# Substitutions in an antibody Fv directed at ribosomal protein uS8

The binder covered a loop of mixed charged and hydrophobic residues, together with parts of the neighbouring strands and helices, on the small ribosomal subunit protein uS8 of Escherichia coli. All structures and outcomes described here were predicted by computation, with no binding measurements behind them.

Target sequence: MSMQDPIADMLTRIRNGQAANKAAVTMPSSKLKVAIANVLKEEGFIEDFKVEGDTKPELELTLKYFQGKAVVESIQRVSRPGLRIYKRKDELPKVMAGLGIAVVSTSKGVMTDRAARQAGLGGEIICYVA

Starting Fv: VH: QVQLVQSGAEVKKPGASVKVSCKAFGYTSTAYAIHWVRQAPGQGLEWVGWISMNKDKTNYAQKFQGRVTMTRDTSISTAYMELSRLRSDDTAVYYCARNNVFQLYFDIWGQGTMVTVSS VL: DIQMTQSPSSVSASVGDRVTIACRASESVGIYLNWYQQRPGKAPQLLIYAASTLQSGVPSRFSGSGSGTDFTLTINSLQPEDFATYYCQQLDELWSTFGGGTKLEIK

Binder residues carry the prefix H: for the heavy chain or L: for the light chain, and are numbered sequentially along each chain. Target residues have no prefix. Each step was made on the parent sequence, the best design up to that point.

Step 1. L:D92F was predicted to be strongly deleterious. The aspartate, in CDR-L3, had only grazed M96, and the phenylalanine variant could not be placed reliably on the target. So slight a contact did not explain the loss, although a large aromatic ring may have disturbed the shape of the binder loop. The parent sequence was kept.

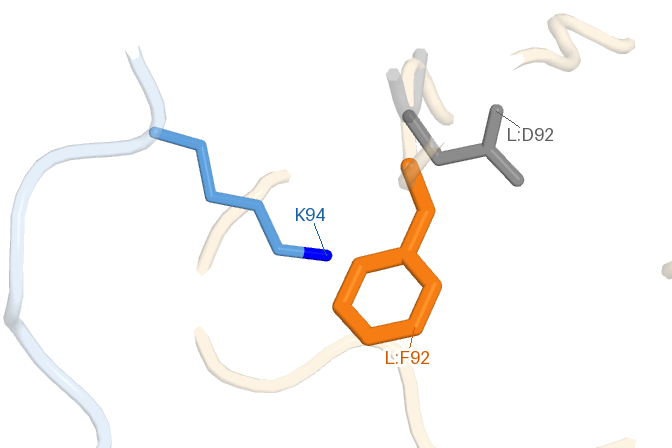
The L:D92F substitution, with the old side chain in gray, the new one in orange and target K94 in blue. Each close-up shows one of several predicted models, with close polar atoms joined by dashes; the text follows the consensus of the predictions, so the two can differ.

Step 2. H:N99Y + L:L94I left predicted affinity about the same. In CDR-H3, the asparagine had rested against M96, whereas the tyrosine lay against target L99. In CDR-L3, the leucine's contact with A97 gave way to a glancing one between isoleucine and M96. Nearby, H:A31 gained contact with E73, H:A33 with L99 and H:H35 with M96, while H:S52, H:K55 and H:K57 lost L99. Gains and losses apparently cancelled, and the pair was not retained.

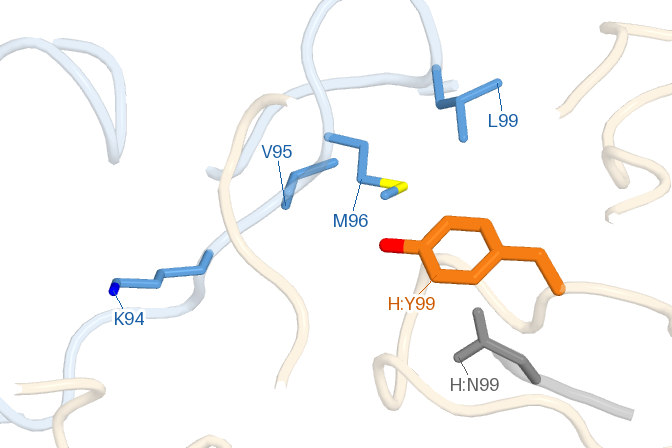
H:N99Y beside target K94, V95, M96 and L99.

Step 3. With H:A31K + L:Y32L, predicted affinity decreased. The CDR-H1 alanine had merely brushed S74 and A130, but the CDR-L1 tyrosine had lain against K94 and hydrogen-bonded to the backbone of target L92. Leucine has neither ring nor hydroxyl, which suggested a cause. However, the variant gave no dependable model, and the lysine may also have contributed. Both substitutions were dropped.

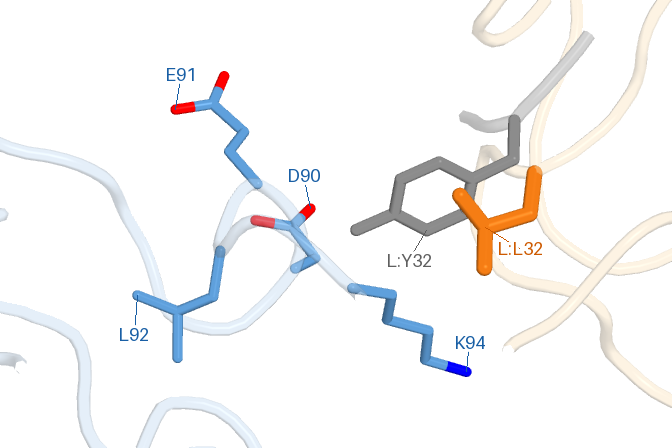
L:Y32L with target D90, E91, L92 and K94.

Step 4. H:S52F + L:Y32R was expected to hurt binding severely. The small CDR-H2 serine had sat against target L99, where phenylalanine may have been too bulky. Arginine replaced the aromatic ring beside K94 and might have been repelled by that lysine's positive charge. No trustworthy complex emerged, the two effects could not be separated, and the parent sequence stood.

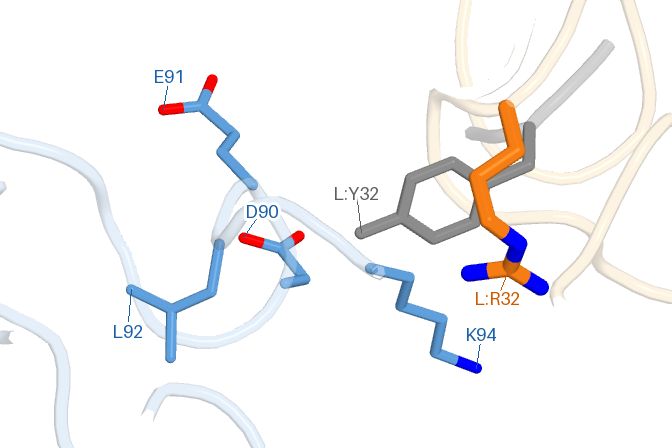
L:Y32R near target D90, E91, L92 and K94.

Step 5. For H:V101F + H:F102D, the predicted effect was negative. In CDR-H3, the valine had touched M96 and L99 and shared a backbone hydrogen bond with M96, while the phenylalanine had covered V95, Y128, V129 and A130. A larger residue might have strained the backbone pairing, and aspartate was a poor chemical match for a hydrophobic patch. The variant's binding geometry remained uncertain, and it was set aside.

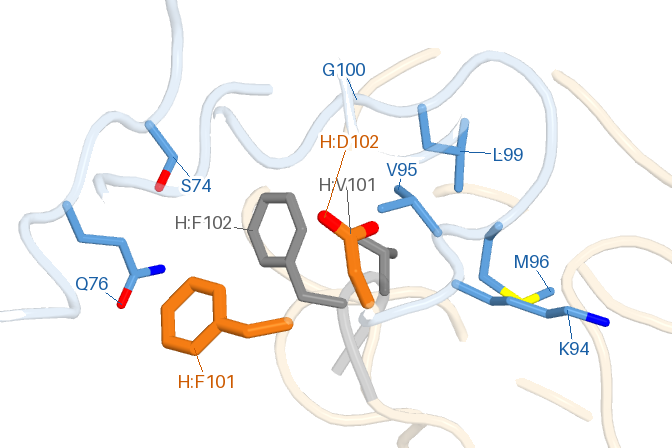
H:V101F + H:F102D laid onto the parent's pose, with target residues including K94, V95, M96 and L99.

Step 6. L:Y32W increased predicted affinity. Tryptophan gave up the tyrosine's hydrogen bond to the backbone of target L92, but kept the contact with K94 and added one with E91. Its broader ring probably covered more of the aliphatic stems of these charged residues, enough to outweigh the lost bond. This variant became the parent sequence.

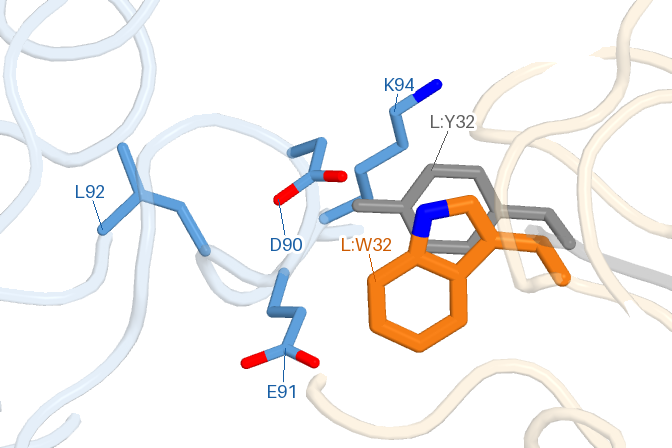
L:Y32W alongside target D90, E91, L92 and K94.

Step 7. H:N54R was predicted to be deleterious. The CDR-H2 asparagine had lain against E73, on a target strand. An opposite charge might seem a natural partner for glutamate, yet the arginine variant could not be positioned with confidence. Its long side chain may not have fitted where the short amide did. Asparagine was retained.

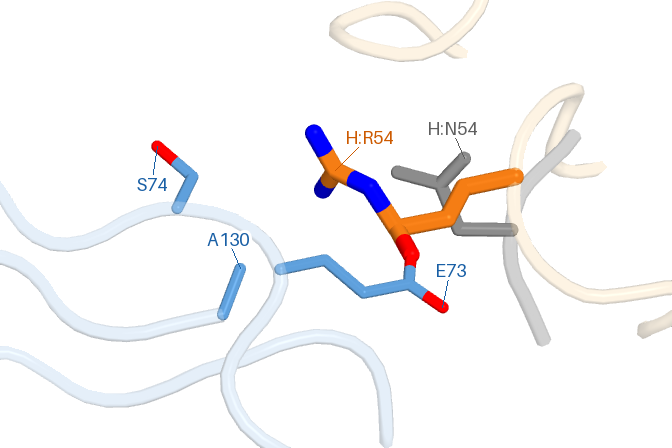
H:N54R with target E73, S74 and A130.

Step 8. H:S52A + L:W32Y decreased predicted affinity. Alanine touched target L99 just as serine had. The restored tyrosine kept K94 and recovered its hydrogen bond to the L92 backbone, but lost E91. Because this reversed step 6, the tyrosine was the likely cause, although the alanine was never tested alone. The parent sequence kept H:S52 and L:W32.

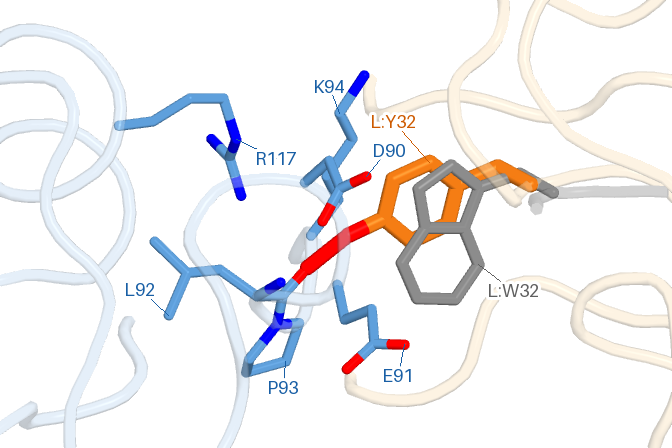
L:W32Y among target D90, E91, L92, P93, K94 and R117.

Step 9. The predicted effect of H:S52N + L:D92G was strongly negative. The serine had contacted target L99 and the aspartate had skimmed M96, but no reliable arrangement was found for their replacements. Asparagine may have crowded L99, and glycine may have loosened CDR-L3. Read with step 1, the result hinted at a structural role for L:D92, since bulk could not explain a loss with glycine. Neither substitution was kept.

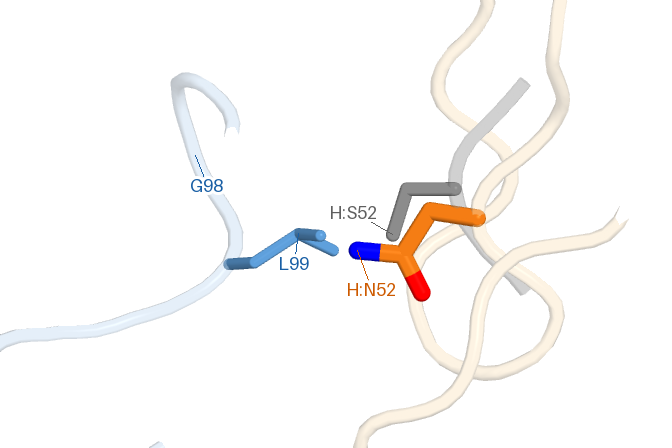
H:S52N next to target G98 and L99.

Step 10. H:A33L + L:D92W brought a large decrease in predicted affinity. The CDR-H1 alanine had made only marginal contact with target L99, as had the aspartate with M96, so lost contacts offered little explanation. The variant could not be modelled convincingly on the target and was discarded. Tryptophan may have acted like the phenylalanine of step 1, though leucine could have added crowding of its own.

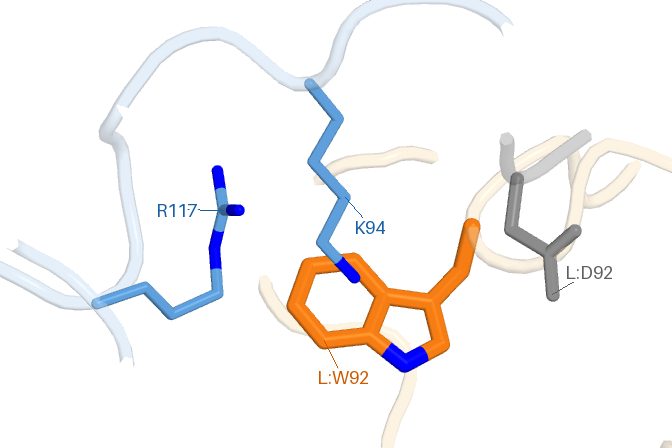
L:D92W laid onto the parent's pose, with target K94 and R117.

Step 11. H:A33F + H:K57Q was expected to hurt binding greatly. The CDR-H2 lysine had rested on G98 and L99, and glutamine offered a shorter, uncharged side chain. H:A33, at the fringe of L99, was again enlarged, so lack of room there was plausible but unproven. The new contacts could not be established, and the parent sequence was unchanged.

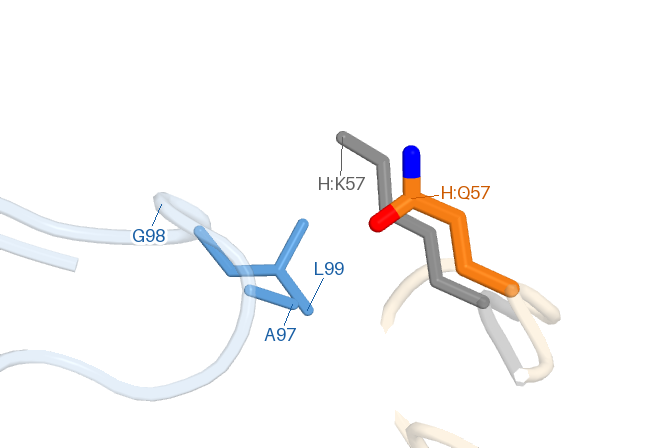
H:K57Q near target A97, G98 and L99.

Step 12. H:F102E was predicted to be highly deleterious. It removed the ring that had covered V95, Y128, V129 and A130, and no credible complex remained. Burying a carboxylate against nonpolar groups strips away its water with little in return, which probably explained this result and perhaps part of step 5. Phenylalanine stayed.

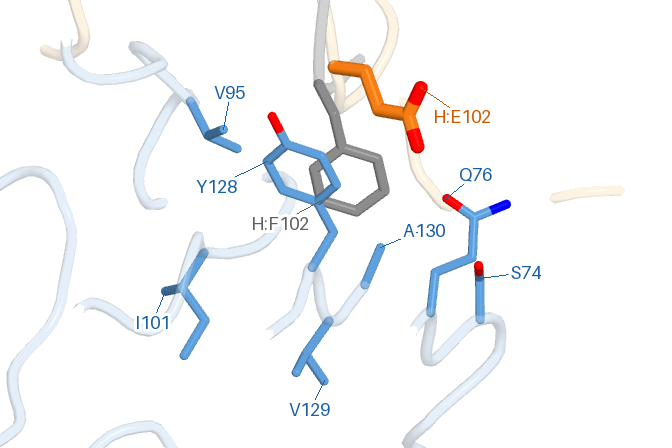
H:F102E with target residues including V95, Y128, V129 and A130.

Step 13. H:L104Q was predicted to be beneficial. The CDR-H3 leucine had simply leaned on K94, whereas glutamine contacted both P93 and K94 and hydrogen-bonded to the K94 backbone. Its amide appeared to suit the exposed main chain of the target loop. Elsewhere, L:I31 gained a backbone-to-backbone hydrogen bond with D90, and L:W32 gained contact with P93 and a hydrogen bond to the L92 backbone, while H:N99 and L:E93 lost contact with M96. The substitution was carried forward.

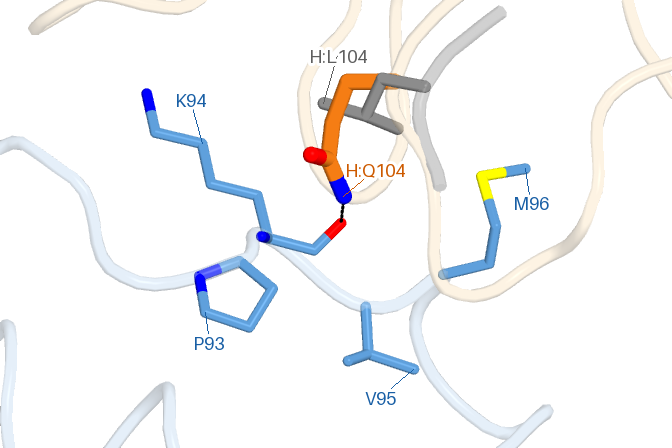
H:L104Q beside target P93, K94, V95 and M96.

Step 14. H:A31V + L:L94Y had a positive predicted effect. In CDR-L3, tyrosine preserved the leucine's contact with A97 and added a hydrogen bond to R114, on a target helix. The valine only brushed S74 and A130, where alanine had brushed A130, and H:A33 gained contact with M96. The tyrosine's longer reach and polar tip offered a plausible explanation, but neither substitution was tested alone. Both entered the parent sequence.

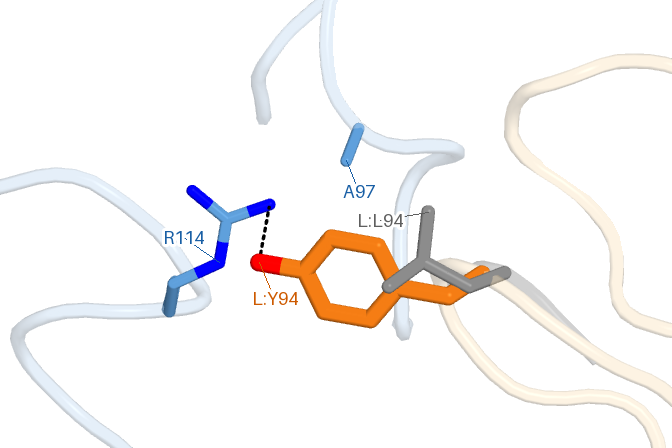
L:L94Y with target A97 and R114.

The best design overall carried H:A31V + H:L104Q + L:Y32W + L:L94Y. Its predicted affinity was far above that of the starting Fv, and its interface was modelled with confidence.

Final Fv: VH: QVQLVQSGAEVKKPGASVKVSCKAFGYTSTVYAIHWVRQAPGQGLEWVGWISMNKDKTNYAQKFQGRVTMTRDTSISTAYMELSRLRSDDTAVYYCARNNVFQQYFDIWGQGTMVTVSS VL: DIQMTQSPSSVSASVGDRVTIACRASESVGIWLNWYQQRPGKAPQLLIYAASTLQSGVPSRFSGSGSGTDFTLTINSLQPEDFATYYCQQLDEYWSTFGGGTKLEIK

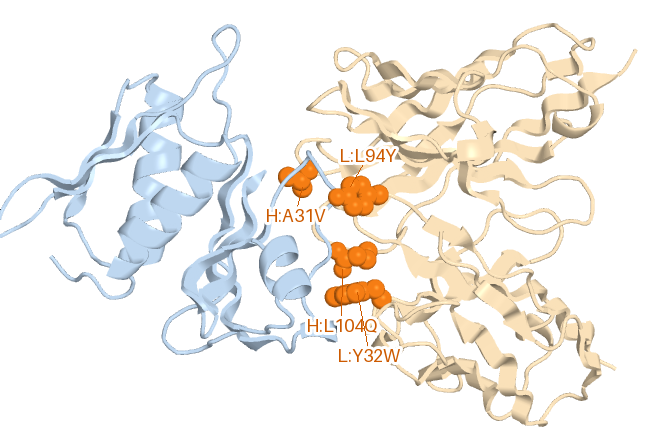
The final complex, with uS8 in pale blue, the Fv in pale orange and the side chains that differ from the start as orange spheres.

Against this target, the predictions favored a binder that followed the stretch from D90 to L99 and hydrogen-bonded to its backbone. In the final model, the main chains of L:I31, H:V101 and L:E93 paired with D90, M96 and A97, respectively. A broad aromatic side chain at L:W32 and an amide at H:Q104 both lay against P93 and K94 and supplied further bonds to the target backbone.

The nonpolar surfaces called for nonpolar partners: H:W50 and H:V101 against M96 and L99, and the ring of H:F102 on V95, Y128, V129 and A130. Around these, the favored design used polar groups, with hydrogen bonds from H:N54 to E73 and from L:Y94 to R114, and a salt bridge from L:E93 to R117.

The predictions argued against an acidic residue in place of H:F102, arginine in place of H:N54, and replacing L:D92, despite its slight contact. Less certainly, because the evidence came from paired substitutions, they also favored keeping H:A33 and H:S52 small, retaining H:V101 and H:K57, and avoiding nonaromatic replacements for L:W32.